A nanobody against an Ishigurovirus peptidyl-tRNA hydrolase

The target was a peptidyl-tRNA hydrolase from an unclassified Ishigurovirus, possibly just one domain of that protein.

Target sequence: MKKCYVFVHRGVKGSYTGIQALHAAVRLVSQNQDHPDIKAWADEFETVVILDGGNSSNMRTIYSLLTFADNPSATFRETDMDNLVTAIAYVPSEVEYMDIENIKLNGIGNLSSSIVDVIANSKTHRG

Starting nanobody: QVQLQESGGGLVAAGGSLRLSCAASGNTSGIIAMGWYRQAPGKERELVASIVGDRYPHYADSVKGRFTISRDNAKNTVYLAMASLKPEDTAVYYCAAGTFEFSDTIPSPDEAFDYWGQGTQVTVSS

Here is the predicted structure of the unmutated complex.
Amino acid sequence: MKKCYVFVHRGVKGSYTGIQALHAAVRLVSQNQDHPDIKAWADEFETVVILDGGNSSNMRTIYSLLTFADNPSATFRETDMDNLVTAIAYVPSEVEYMDIENIKLNGIGNLSSSIVDVIANSKTHRG
Amino acid sequence: QVQLQESGGGLVAAGGSLRLSCAASGNTSGIIAMGWYRQAPGKERELVASIVGDRYPHYADSVKGRFTISRDNAKNTVYLAMASLKPEDTAVYYCAAGTFEFSDTIPSPDEAFDYWGQGTQVTVSS
Repeated sequence: MKKCYVFVHRGVKGSYTGIQALHAAVRLVSQNQDHPDIKAWADEFETVVILDGGNSSNMRTIYSLLTFADNPSATFRETDMDNLVTAIAYVPSEVEYMDIENIKLNGIGNLSSSIVDVIANSKTHRG
Repeated sequence: QVQLQESGGGLVAAGGSLRLSCAASGNTSGIIAMGWYRQAPGKERELVASIVGDRYPHYADSVKGRFTISRDNAKNTVYLAMASLKPEDTAVYYCAAGTFEFSDTIPSPDEAFDYWGQGTQVTVSS
């Protein structure tokens, strides 16, 4: 089972939350068609988890953490919001996915990267 | 313009410890992450440790459990505490800092750091 986590800026409301997440996930696939984890997620239509990305400062922190993560990620900028980065999509590696699940179940363990801790402790974006 | 100045390098026996420091000066307000790279003779420069803000460290597998990165609350100085040093840790250690401005794709760590120090030599004798 593979999941795509999408951090959506807290300022995005209502149905726009899903729209921004969709754009970021499409960009992730379009930019990484040959990546095995991303292709497997996209081909099998796995779960999308929309997380509260916080304010712009927190989104930039998430962006920075993803630089050190195992897999590529993608951002989306909304032209109607002055090119604000509204969404960041990420499909974890198998090791990172296992670490996320272990943190959710058992607390802190041997982490592969700081982004897994952030994903595990982030709240669902409520729109 | 940001300038990075490393200090704390030197000669140490295997099993010993050192603490590297790197002070950032100039227009530092946009720096979100700092880190340490090392380069041994004849090898490529490699990431040793990085920290986003003051609470999100990342370590190369070869140094996990032996090295600790930290950054002070002012975020102008980054430290690398090195313990249980091995001859294989011998290298020039470089401080790096980056703004991590948004782009269409997320860069690799090597591409993301904008500023680099001059390096400090660490030599671990057997």

Residues are numbered sequentially along each chain, not by an antibody scheme. The site centered on the target's helical stretch from M59 to F68, with T75, R77, V85 and S114 nearby. Every structure and effect here came from computation, and none from experiment. Each step was compared with the reference, the best design up to that point.

1. We began in CDR3 with F102→G, which was predicted to destabilize the complex. The ring had packed against target M59, R60, Y63 and V85, while the backbone hydrogen-bonded to target R77. Glycine only grazed the target, probably leaving that largely hydrophobic patch uncovered. The starting design remained the reference.

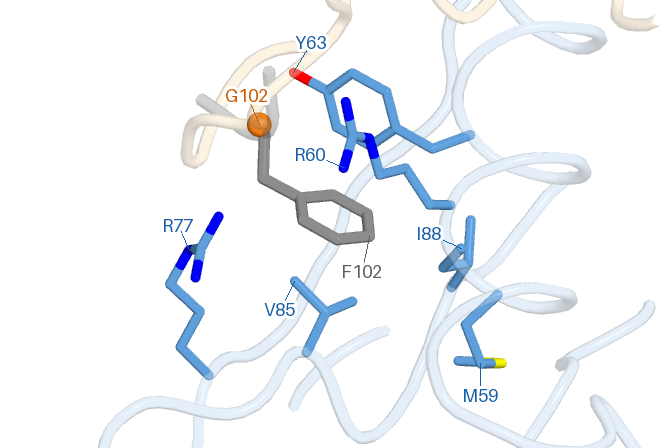
F102→G near target M59, R60, Y63 and V85, with the old side chain gray, the new one orange and target residues blue, as in all close-ups. Only one of the repeated predictions is pictured each time, with dashes for its possible hydrogen bonds; the text follows the consensus of the predictions, so the two can differ.

2. Y56→R/P57→L/F113→R was predicted to destabilize the complex severely, and was dropped. In CDR2, Y56 had rested on target T61, L65, S114 and V118, and P57 had made a backbone hydrogen bond to target S114. In CDR3, F113 had met target F68. No reliable binding mode emerged. Putting charges on hydrophobic surfaces may have hurt, but the replacements were not separated.

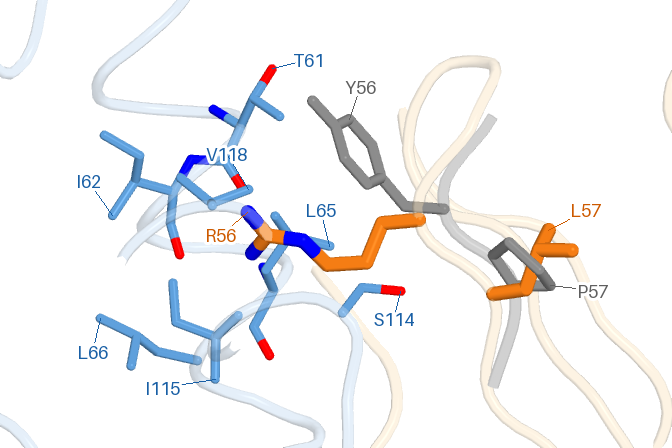
Y56→R and P57→L laid onto the earlier pose, near target T61, L65 and S114.

3. For T99→R in CDR3, the prediction was a more stable complex. Both residues hydrogen-bonded to target R60 through the backbone, and binder I32 now also reached target S64. The arginine side chain showed no contact that would explain the gain. This became the reference.

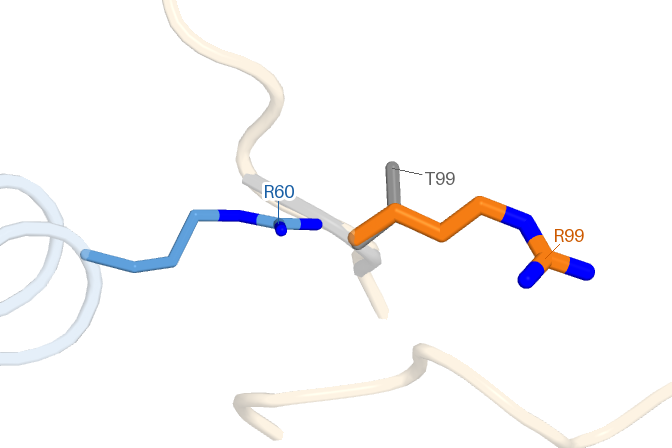
T99→R beside target R60.

4. S103→Y, also in CDR3, was predicted to destabilize the complex. Backbone hydrogen bonds to target Y63 and T75 survived, but serine's additional bond to Y63 disappeared. Binder I32 also lost target S64, and binder R99 lost target R60, suggesting a disturbance beyond the replaced residue. Serine stayed.

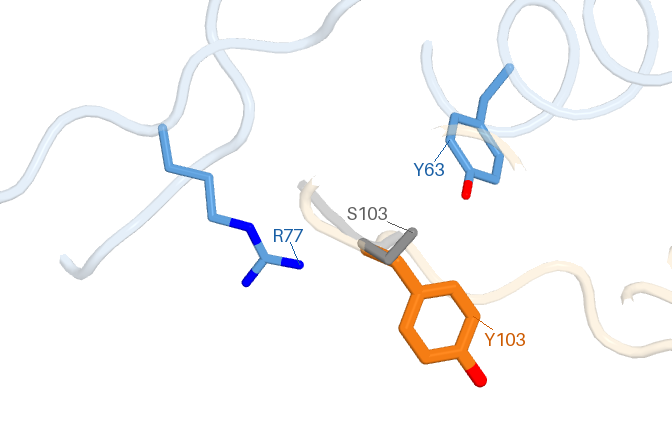
S103→Y near target Y63 and R77.

5. Together, G53→N/S103→R/I106→P were predicted to stabilize the complex. In CDR2, N53 brushed target T61, where glycine had made no lasting contact. R103 kept the backbone bonds to target Y63 and T75. I106 had lain against target Y63, L66, T67 and S73, whereas proline retained only Y63. Binder D104 gained a backbone bond to target Q31. Proline may have helped shape CDR3, but no single replacement could take the credit. All three entered the reference.

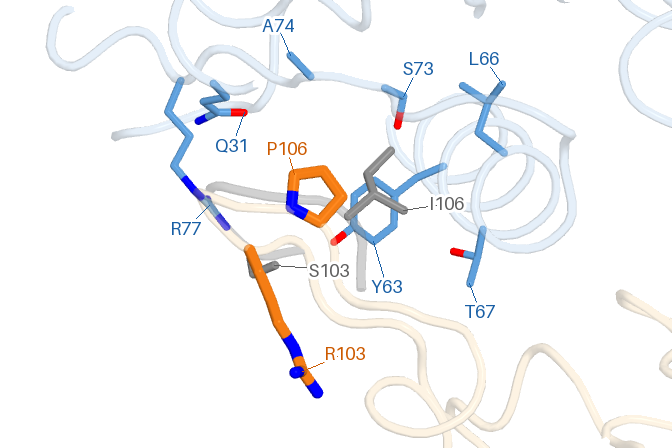
I106→P and S103→R near target Q31, Y63, T67 and R77.

6. G30→R in CDR1 left predicted stability about the same. Glycine's backbone bond to target R60 gave way to a positive side chain near that positive residue, and binder R99 lost its own bond to R60. The contacts looked less favorable and did not explain the neutral result. Glycine was kept.

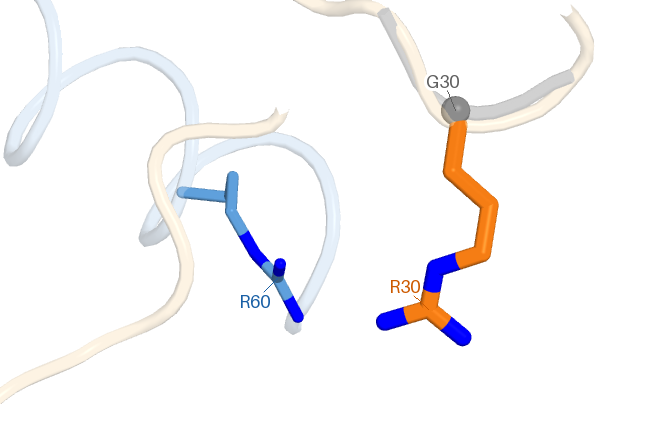
G30→R beside target R60.

7. G30→P/I32→V/F113→I was predicted to destabilize the complex, so the reference held. Proline lost glycine's bond to target R60, the shorter V32 touched target R60 but no longer S64, and I113 did not hold target F68 as phenylalanine had. Binder R99 also lost its bond. Binder P107 gained packing on target Y63, apparently too little to compensate.

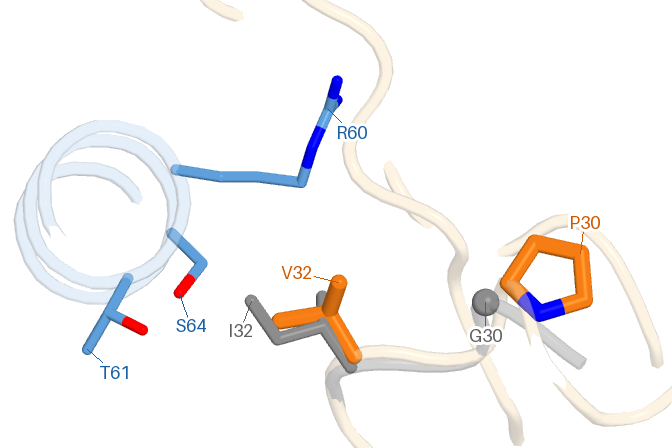
I32→V and G30→P near target R60, T61 and S64.

8. With P107→N in CDR3, predicted stability was essentially unchanged. Both residues only skimmed target Y63 and T67, suggesting a peripheral position. A salt bridge appeared between binder D104 and target R77 without a clear benefit, and the replacement was not kept.

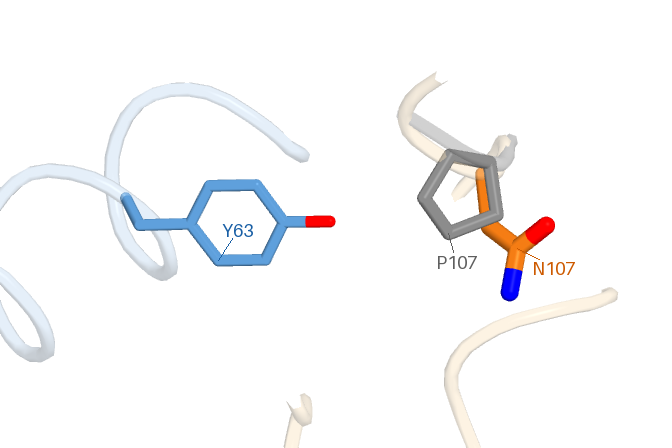
P107→N beside target Y63.

9. F113→H was predicted to destabilize the complex sharply. Phenylalanine had packed against target F68, and with histidine the nanobody found no dependable placement. Histidine is also a ring, but smaller and more polar. Since arginine and isoleucine here had also appeared in poorer variants, the position probably needed a large nonpolar ring. F113 stayed.

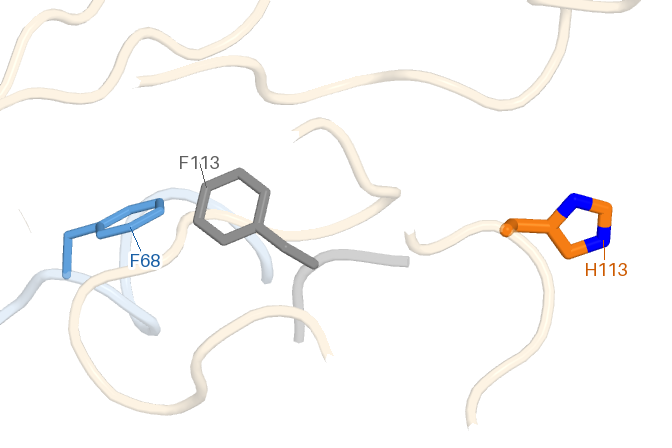
F113→H laid onto the earlier pose, beside target F68.

10. For I32→T/N53→V/F102→S, the models predicted strong destabilization. T32 traded packing on target R60 and S64 for a hydrogen bond to S64, while V53 touched target T61 as lightly as asparagine had. S102 gave up the ring's packing and only grazed target R77. The nanobody shifted, and binder R99 and D104 lost their backbone bonds. Step 1 made the missing ring a likely contributor. None was retained.

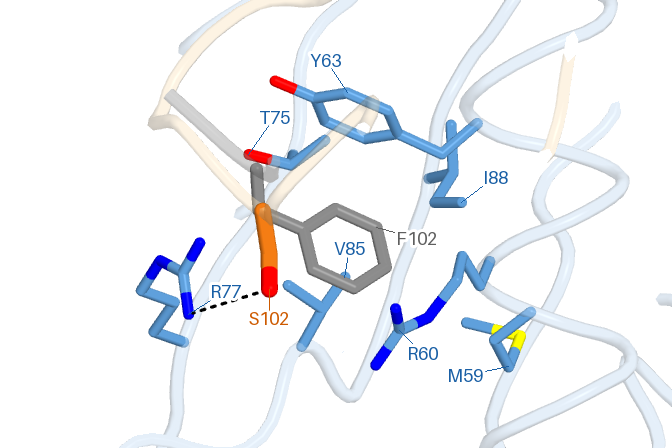
F102→S near target M59, R60, Y63, R77 and V85.

11. V52→R/P57→K/R103→L was predicted to destabilize the complex greatly and was discarded. V52 in CDR2 had sat against target S64 and L65, P57 had bonded to target S114, and R103 to target Y63 and T75. The variant had no trustworthy pose. A long, charged arginine might fit poorly in valine's place, though this step could not isolate that.

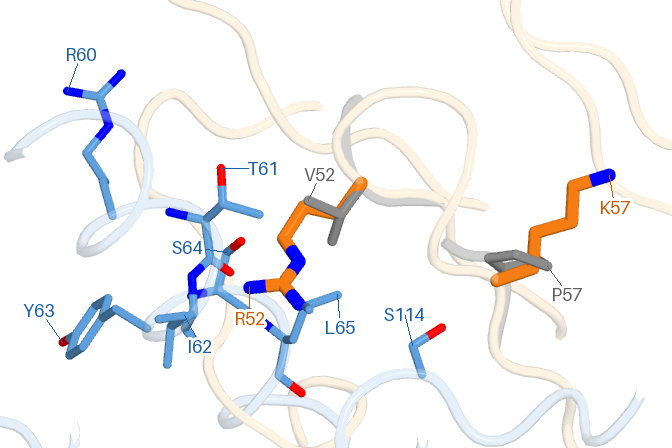
V52→R and P57→K laid onto the earlier pose, near target S64, L65 and S114.

12. A large predicted destabilization followed F100→V in CDR3. The ring had covered target S64, T67 and F68. Valine instead touched target R60, Y63 and S64, and binder R99 lost its bond to R60. Hydrophobicity alone seemed insufficient without the reach to T67 and F68, and phenylalanine remained.

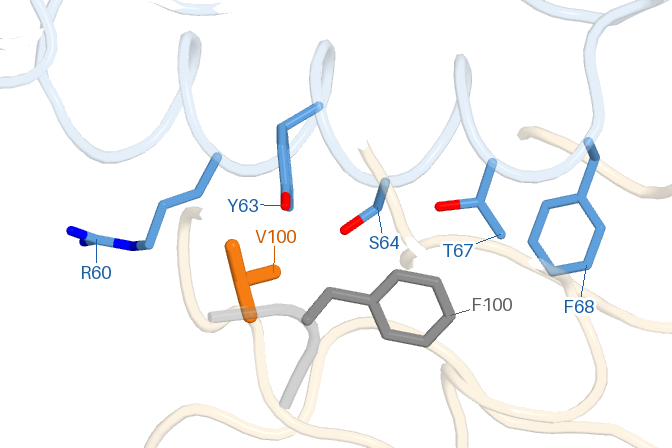
F100→V near target R60, Y63, S64, T67 and F68.

13. S50→V/H58→T/F102→R was predicted to destabilize the complex. Both CDR2 positions still packed on target F68, and T58 added target S113. R102, however, made no persistent contact, perhaps because its charge suited neither the hydrophobic patch nor target R60 and R77. Binder D104 moved its backbone bond from target Q31 to T75, and binder P109 lost target T67. The reference was unchanged.

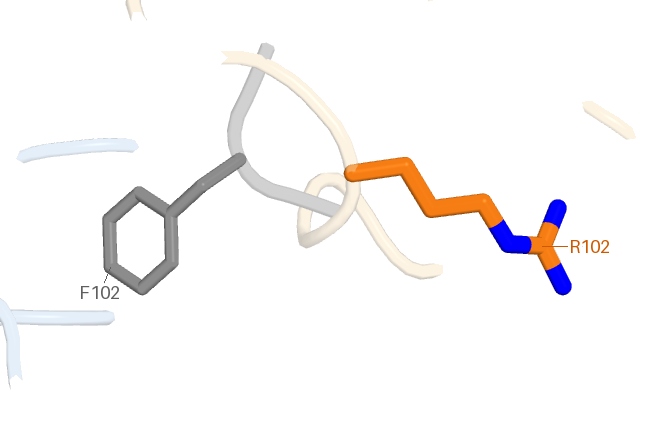
F102→R with the old binder laid onto the new pose, and no target residue close enough to be drawn.

14. The CDR3 combination F102→Y/P107→F/P109→M was predicted to destabilize the complex heavily and was set aside. F102 had covered its patch, P107 had been peripheral, and P109 had rested on target T67 and F68. No credible pose remained to inspect. The added hydroxyl or the loss of two loop-stiffening prolines could have been responsible.

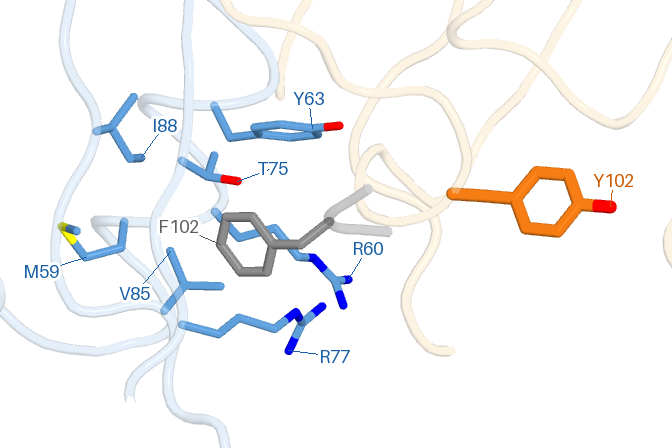
F102→Y laid onto the earlier pose, near target M59, Y63, R77 and V85.

15. On its own, Y56→I was predicted to destabilize the complex markedly. Tyrosine had spanned target T61, L65 and S114, whereas isoleucine reached only L65. Binder F102 also lost its backbone bond to target R77. The broad ring probably bridged this surface as a branched side chain could not, and it was kept.

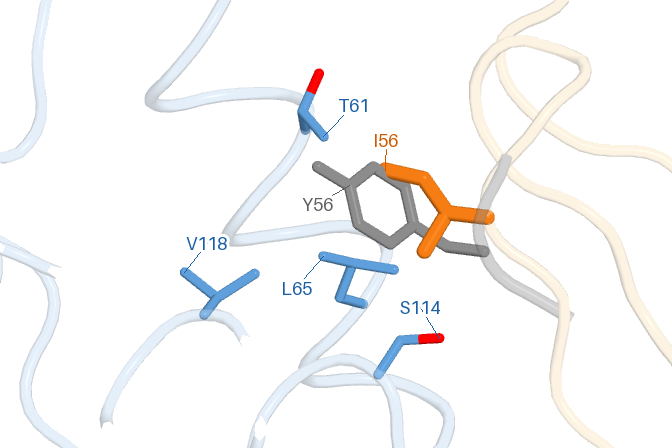
Y56→I near target T61, L65, S114 and V118.

16. T105→P in CDR3 was predicted to stabilize the complex. Like threonine, proline hardly touched target Q31, so the effect was probably indirect, through loop shape. Binder D104 exchanged its backbone bond to Q31 for a side-chain bond, and binder P106 gained packing on target A74, although binder F102 lost its bond to target R77. This became the reference.

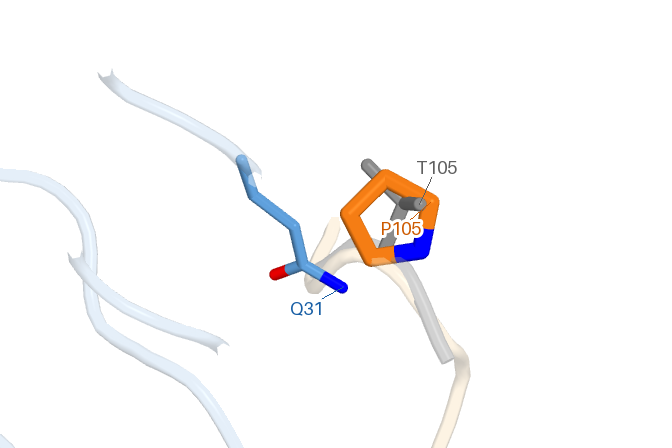
T105→P beside target Q31.

The best design therefore carried G53→N/T99→R/S103→R/T105→P/I106→P. It was predicted to form a far more stable complex than the start, with a confidently modelled interface.

Final nanobody: QVQLQESGGGLVAAGGSLRLSCAASGNTSGIIAMGWYRQAPGKERELVASIVNDRYPHYADSVKGRFTISRDNAKNTVYLAMASLKPEDTAVYYCAAGRFEFRDPPPSPDEAFDYWGQGTQVTVSS

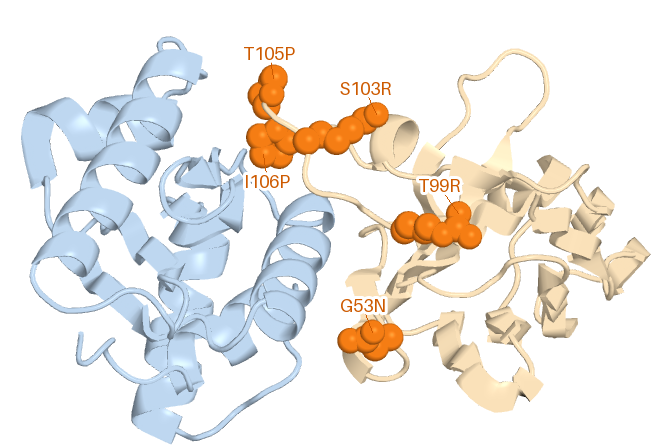
The whole final complex, with the target pale blue, the binder pale orange and side chains that differ from the start as orange spheres.

So what did this target want? Above all, the predictions favored aromatic rings at four binder positions: Y56 across target T61, L65 and S114; F100 over target S64, T67 and F68; F102 on target M59, R60, Y63 and V85; and F113 against target F68. Binder I32, V52 and P109 added compact nonpolar packing, while L47, S50 and H58 also surrounded target F68.

Around that core, the models favored a CDR3 with R99 and proline at 105, along with R103 and P106, which arrived together with N53 in CDR2. In the final model, binder E101 formed a salt bridge with target R60, and binder D104 paired with target R27 and Q31, so acidic side chains seemed to suit the site's basic residues. Binder positions 30 and 107 each tolerated a polar replacement without gain. The predictions argued against tyrosine at 103 and, most consistently, against trading any of the four rings for a smaller or more polar side chain.